Engineer: The target is a bacterial DUF4911 domain-containing protein, or possibly one domain of it: METTKKYFHVDHRDISYIKFIIEAYEGLAVMTTVDRGRGVVEMNIAPGCENEVDLILQDLKKDLLIEPVNQF

The starting binder is a nanobody: QVQLVETGGGLVQAGGSLRLSCAASGNTFEIDDYGWFRQAPGKQRELVAAILEDGSERYADSVKGRFTISRDNTKGSVYLQMNSLKPEDTAVYYCAAQEIDESDSSRFYWGRGTQVTVSS

Structure prediction before any mutation:
């Protein structure tokens, strides 16, 4: 079963915080920085965890810039 | 290897204050971020506050203006000052640390937790 890859544009100052939150829940997802200066990150989501990760991201978007990116 | 030990929990009346301490030991120089999480009975563990490597502080909406996270790099300690406590703040509070290497791989360390009980 392959992981789901999603890409996001975030404020570069928020990268560590978002990674901290997402990866605090072992086995859900791994966030990797693609371009730190531009704030582009890759989210590798474990199979079957897409909805839970989406709920976490929806909550974070209330206060943070998190926008899907089509390139990559 | 990093060990985290929380202290300072206890029973307090609503409106009161507590200060939680997290002592980090081991290879703590590699730690990037520290945070406090909490888990109330029947609820999922949630972020309370984080202090990042650049010194910036982040807070859950439910605690903004009431809680303050801080860090003493010389002692390797992280603190959570909790003011204006409410019964809803009752939970086990966990200290967490994240180490991120150059390849963006991370490792988490967790303390055993300390109980905070806020009576009405």
């Amino acid at each position: 079963m392959e992981t789901t890859k999603k890409y996001f544009h975030v404020d570069h100052r928020d990268i560590s915080y978002i990674k901290f939150i997402i990866e605090a829940y072992e086995g859900l997802a791994v966030m990797t920085t693609v371009d730190r200066g531009r704030g582009v990150v890759e989210m590798n989501i474990a199979p079957g965890c897409e909805n839970e990760v989406d709920l976490i991201l929806q909550d974070l978007k209330k206060d943070l810039l998190i926008e899907p990116v089509n390139q990559f | 290897q990093v060990q985290l030990v929380e202290t300072g929990g206890g029973l307090v009346q609503a409106g009161g204050s507590l200060r939680l301490s997290c002592a980090a030991s081991g290879n703590t120089f590699e730690i990037d971020d520290y945070g406090w999480f909490r888990q109330a009975p029947g609820k999922q563990r949630e972020l309370v506050a984080a202090i990042l490597e650049d010194g910036s502080e982040r807070y859950a909406d439910s605690v903004k203006g009431r809680f303050t996270i801080s860090r003493d790099n010389t002692k390797g300690s992280v603190y959570l000052q909790m003011n204006s406590l409410k019964p809803e703040d009752t939970a086990v509070y966990y200290c967490a640390a994240q180490e991120i290497d150059e390849s963006d791989s991370s490792r988490f360390y967790w303390g055993r937790g300390t109980q905070v009980t806020v009576s009405s």

How does it sit?

Analyst: Mostly against a target helix bearing Y17, F20, I21 and A24, with each chain numbered sequentially. The nanobody covers this hydrophobic patch with framework residues F37, L47 and W110, CDR2 residue A50, and CDR3 residues Q98 and F108. Around it, binder R58 forms a salt bridge with target D14, S106 hydrogen-bonds to target E23, and D104 reaches the target strand at T32 and T33. All structures and binding effects here are computed, and only experiments could confirm them.

Engineer: What does Q98M do in CDR3?

Analyst: It is predicted to be tolerated, with no gain, so glutamine stays. Methionine keeps the packing against target F20 and adds target K19, but that extra contact brings no evident benefit.

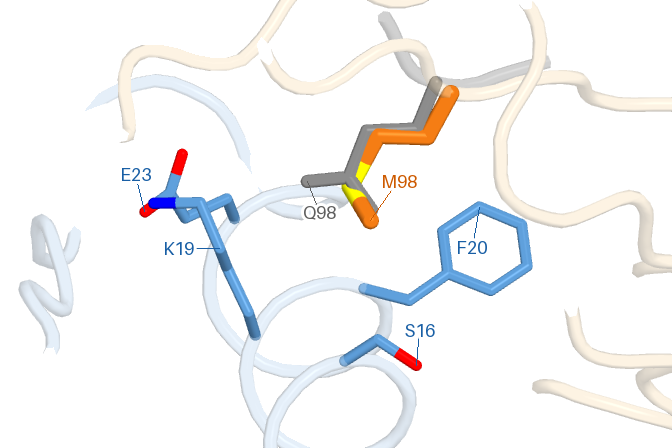
Q98M with target S16, K19, F20 and E23, showing the old side chain in gray, the new in orange and target residues in blue. Each close-up shows one of several predicted models, with close polar atoms joined by dashes; some don't hold up in repeat predictions, and the text doesn't count them.

Engineer: And D33Y, in CDR1?

Analyst: That variant ranks lower. The aspartate only grazes target S16, and with tyrosine the binder cannot be placed reliably. The ring may be too bulky, though there are no dependable contacts to show it.

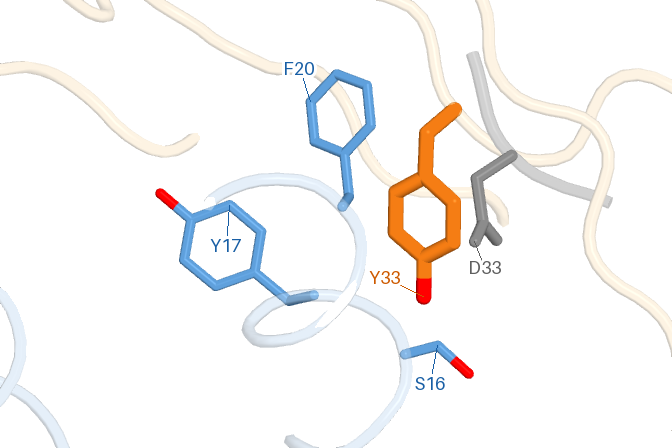
D33Y beside target S16, Y17 and F20.

Engineer: How does S106K fare in CDR3?

Analyst: It is predicted to impair binding. Serine's hydrogen bond to target E23 gives way to packing against target K19, which binder I100 stops touching. Lysine could in principle pair with the glutamate, but seems too long to do so from here.

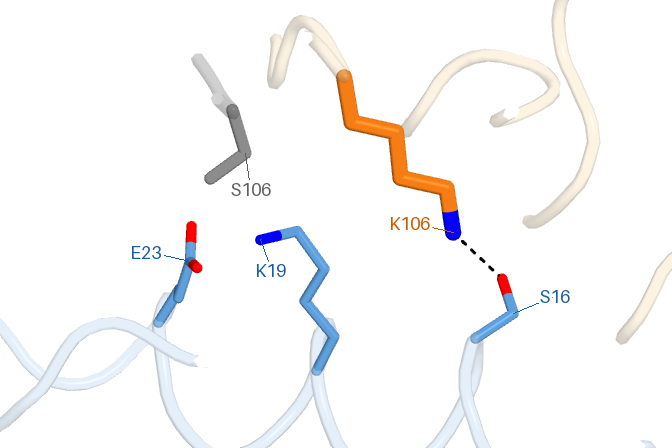
S106K with target S16, K19 and E23.

Engineer: What about D104Y, in the same loop?

Analyst: This variant is predicted to bind more weakly. Aspartate hydrogen-bonds to the side chain and backbone of target T33, rests against T32, and has a backbone hydrogen bond with target K19. Tyrosine trades all that for packing against target R36, and binder S106 also loses its bond to target E23.

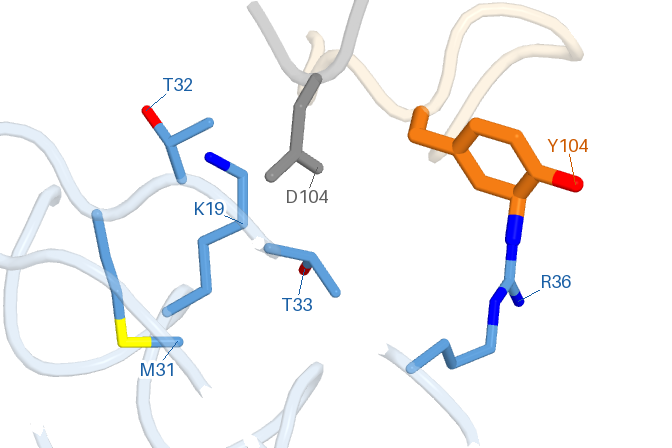
D104Y among target K19, M31, T32, T33 and R36.

Engineer: What happens with A50L in CDR2?

Analyst: It is inferior by the score. Alanine lies against target Y17 and F20, while the leucine variant has no trustworthy pose. The space beside those rings may fit little more than a methyl group.

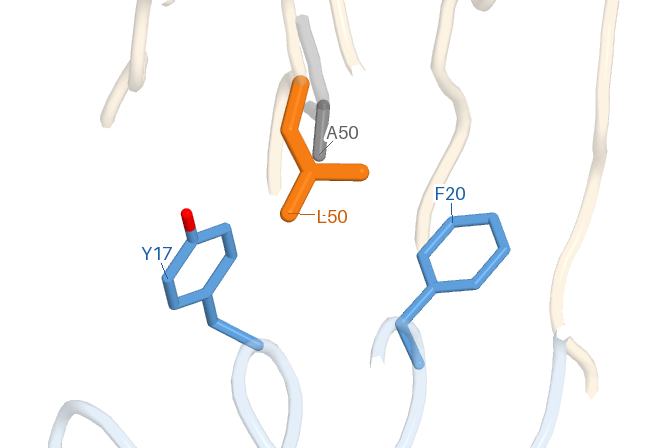
A50L facing target Y17 and F20.

Engineer: And L52W, further along CDR2?

Analyst: It ranks lower. Leucine only brushes target S16 and Y17, and tryptophan leaves the binding arrangement uncertain. Any gap there is perhaps the wrong shape for a broad, rigid ring system.

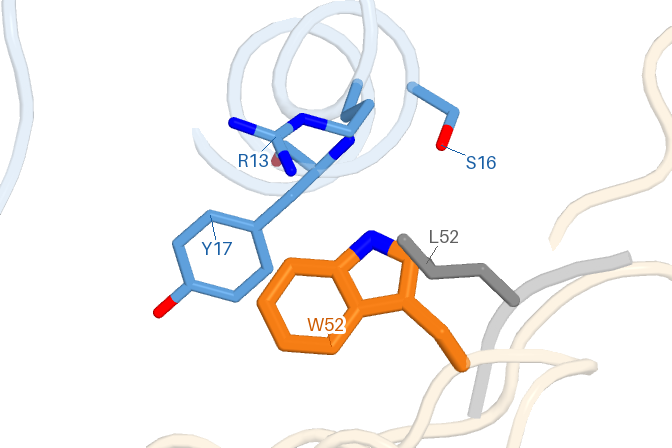
L52W near target R13, S16 and Y17.

Engineer: What does D104L do?

Analyst: It is predicted to be damaging. Leucine touches target T33 and R36, but the hydrogen bonds to target T33 and K19 disappear. As with tyrosine, packing appears to be a poor substitute for that polar attachment.

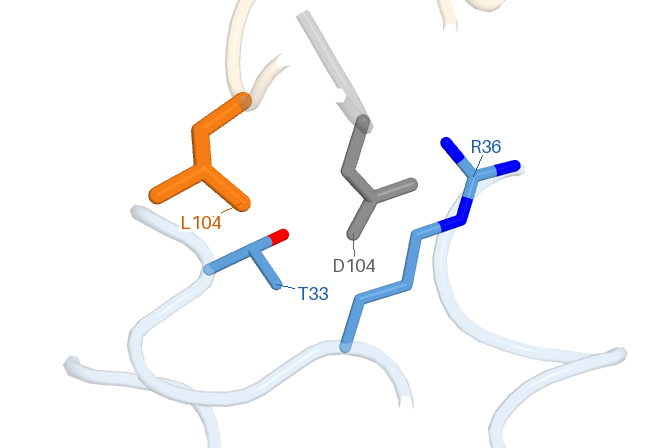
D104L with target T33 and R36, the old binder laid onto the new pose.

Engineer: How about L52M?

Analyst: It is predicted to bind more tightly and becomes the best design so far. Where leucine hardly reaches, methionine packs against target S16, Y17 and F20. Its flexible, unbranched chain probably follows the helix surface in a way that neither leucine nor tryptophan can.

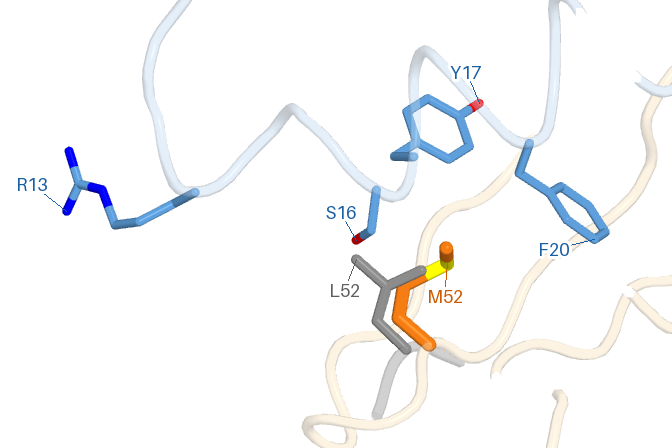
L52M alongside target R13, S16, Y17 and F20.

Engineer: With M52 in place, what does S106H do?

Analyst: It ranks far lower. Histidine loses the hydrogen bond to target E23 and finds no stable partner. Some contacts appear elsewhere, but binder M52 leaves target F20 and D104 loses its backbone bond to target K19, suggesting that the larger residue shifts the fit.

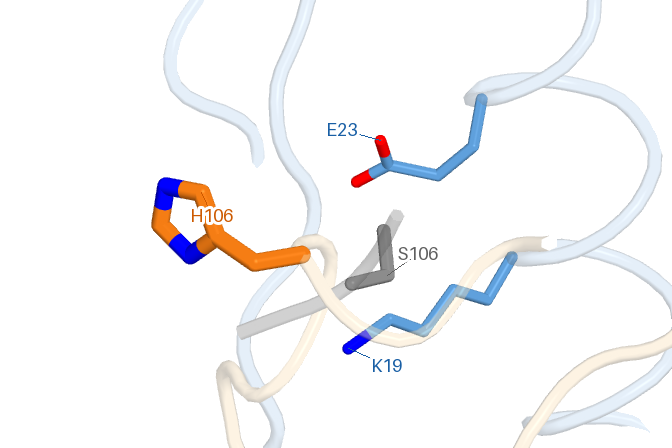
S106H near target K19 and E23.

Engineer: And F108V, in CDR3?

Analyst: It ranks about the same and is not kept. Valine still meets target F20 and E23, but not A24. Binder D33 and Q98 gain hydrogen bonds to target S16, which may offset losses such as the bond from S106 to target E23.

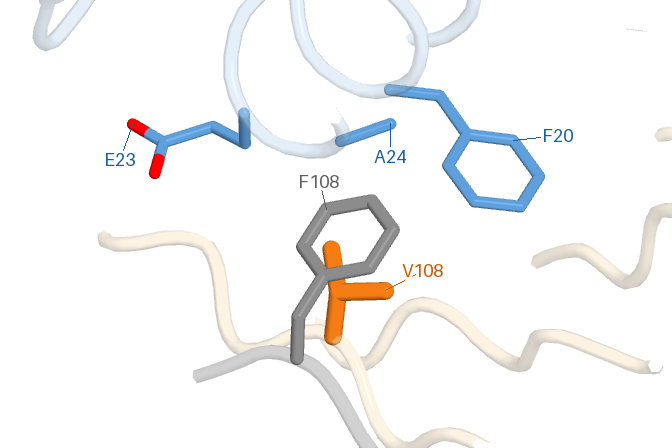
F108V against target F20, E23 and A24.

Engineer: What comes of Y34M in CDR1?

Analyst: It is predicted to improve binding and joins L52M in the best design so far. Both residues merely graze target F20, so direct contact does not explain the gain. Binder Q98 acquires a hydrogen bond to target E23, which suggests an indirect effect on how CDR3 sits.

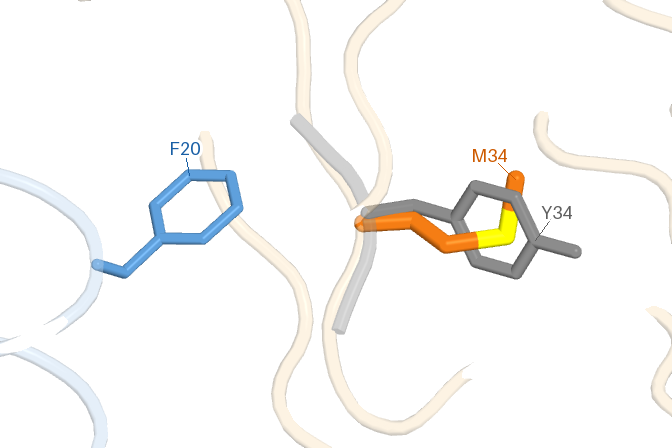
Y34M with target F20.

Engineer: And G35D, next door?

Analyst: It is predicted to be severely damaging. Glycine sits just within reach of target F20, and with aspartate no reliable pose emerges. A plausible cause is the addition of both bulk and charge beside a hydrophobic ring.

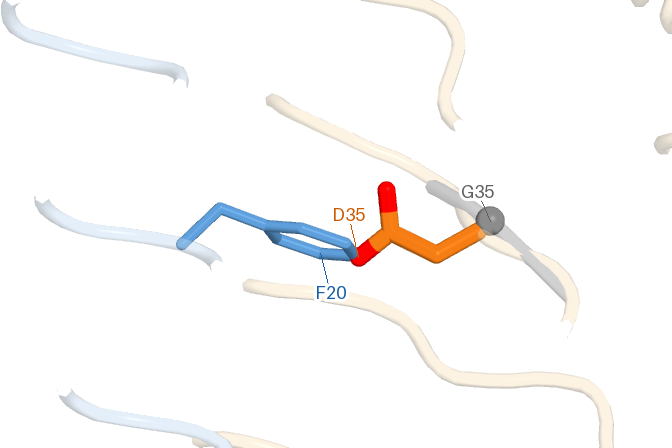
G35D near target F20, the variant laid onto the earlier design's pose.

Engineer: How does D33N compare?

Analyst: It is predicted to be tolerated, and is not carried forward. Binder D33 now lies against target F20, and the similarly sized asparagine does too, although Q98 loses its bond to target E23. Given the tyrosine result, size may matter more here than charge.

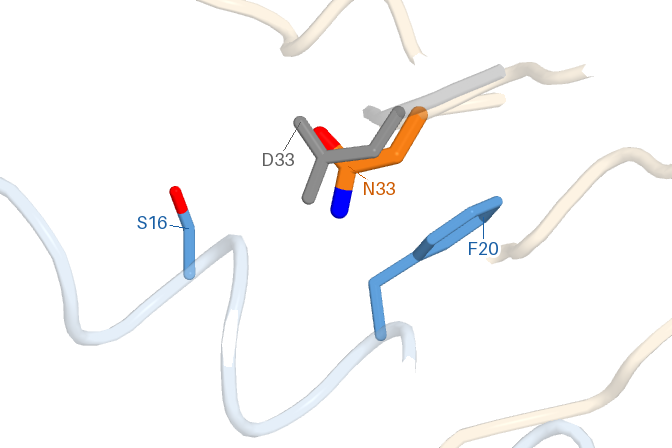
D33N beside target S16 and F20.

Engineer: What about D104E?

Analyst: It is about level by the score, so aspartate remains. Glutamate preserves the backbone bonds with target K19 and T33 and the packing on T32, while adding packing and a hydrogen bond at T33. Unlike tyrosine or leucine, either acid seems able to hold this strand.

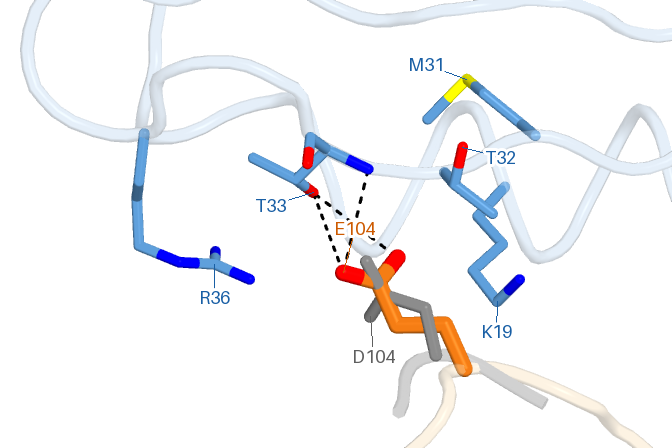
D104E among target K19, M31, T32, T33 and R36.

Engineer: And S106Y?

Analyst: That variant is predicted to bind much more weakly. Tyrosine leans on target K19, and target E23 loses its hydrogen bonds from both binder positions 106 and 98. Lysine, histidine and tyrosine all give up serine's bond, so a small polar side chain appears to fit best.

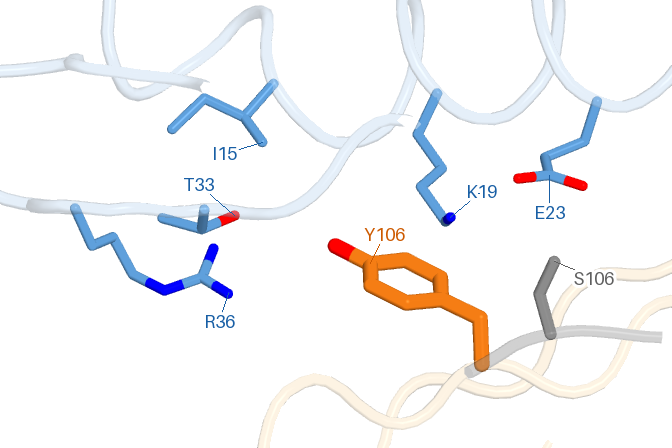
S106Y with target I15, K19, E23, T33 and R36.

Engineer: What does Q98I do?

Analyst: It is predicted to impair binding greatly. Isoleucine contacts target K19 and F20, but its side chain cannot hydrogen-bond to E23, and binder D33, M52 and R58 lose contacts too. Methionine may be tolerated in the starting design because Q98 lacks that bond there, or because an unbranched chain fits more easily.

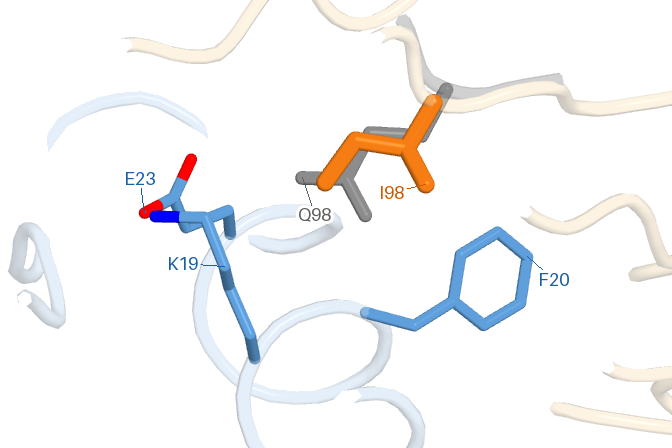
Q98I facing target K19, F20 and E23.

Engineer: How about A96I, at the base of CDR3?

Analyst: It is far inferior by the score. Alanine scarcely meets target F20, whereas isoleucine packs against F20 and A24. However, binder F37 loses target F20, Q98 its bond to target E23, and D104 its packing on target T32. The added bulk probably displaces more useful contacts.

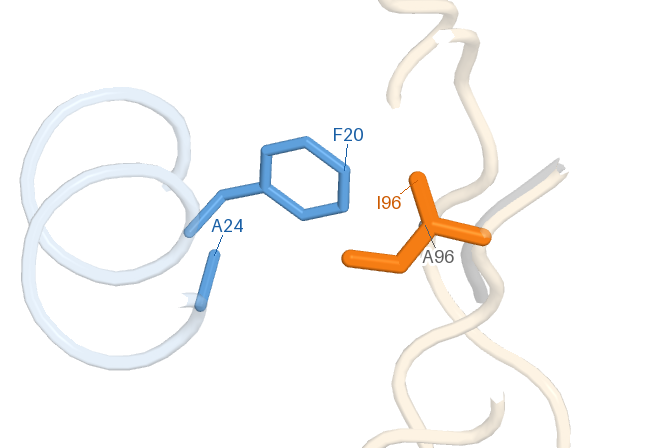
A96I beside target F20 and A24.

Engineer: And F108L?

Analyst: It ranks much lower. Leucine retains target F20 but loses E23 and A24, while binder Q98 and R58 lose hydrogen bonds to target E23 and R13, respectively. Size alone cannot explain this, since valine is tolerated. Valine's retained contact with target E23 may matter, though that variant also lacks Y34M.

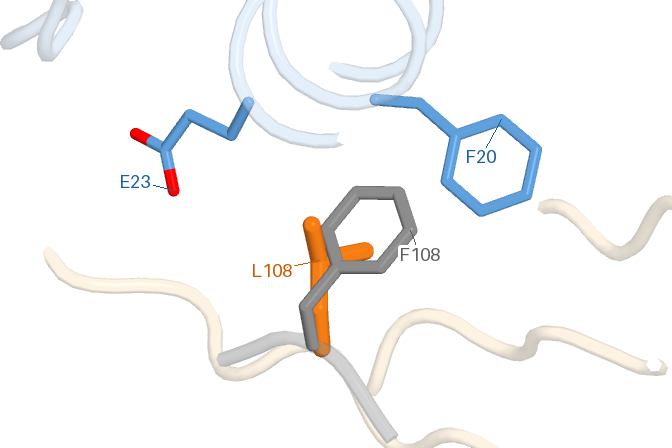
F108L with target F20 and E23, the old binder laid onto the new pose.

Engineer: What happens with R58Y in CDR2?

Analyst: It is predicted to be advantageous and is kept. Arginine has a salt bridge with target D14, a hydrogen bond to the backbone of target R13, and packing against target Y17. Tyrosine instead hydrogen-bonds to D14 and still lies against Y17. Its rigid ring may suit that aromatic neighbor well enough to outweigh the lost charge pair.

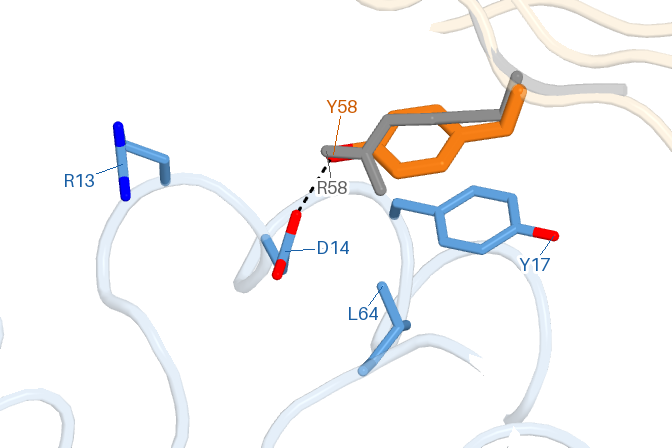
R58Y among target R13, D14, Y17 and L64.

Engineer: Which design is best overall?

Analyst: L52M+Y34M+R58Y, which ranks far higher than the start and has a confidently predicted interface: QVQLVETGGGLVQAGGSLRLSCAASGNTFEIDDMGWFRQAPGKQRELVAAIMEDGSEYYADSVKGRFTISRDNTKGSVYLQMNSLKPEDTAVYYCAAQEIDESDSSRFYWGRGTQVTVSS

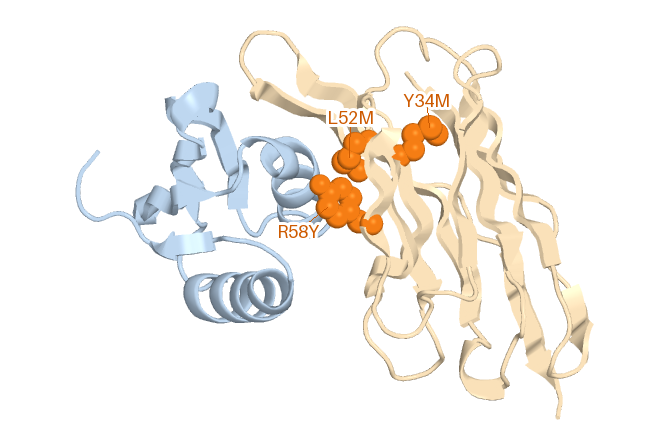
The final complex, with the target pale blue, the binder pale orange and the side chains of L52M+Y34M+R58Y as orange spheres.

Engineer: So what does this target want from a binder?

Analyst: The predictions favor a close hydrophobic cover over target Y17, F20, I21 and A24, supplied by binder F37, L47, A50, F108 and W110. They prefer flexible methionine at binder position 52, tyrosine at 58 for packing plus a hydrogen bond, and methionine at 34, probably for indirect reasons. Around that core, they favor an acid at 104 for the target strand at T33, with S106 and Q98 bonding to target E23.

They argue against crowding the helix with bulk at binder positions 33, 50 or 96, or tryptophan at 52. They also disfavor aspartate at 35, leucine at 108, and trading the hydrogen bonds at 98, 104 or 106 for packing alone.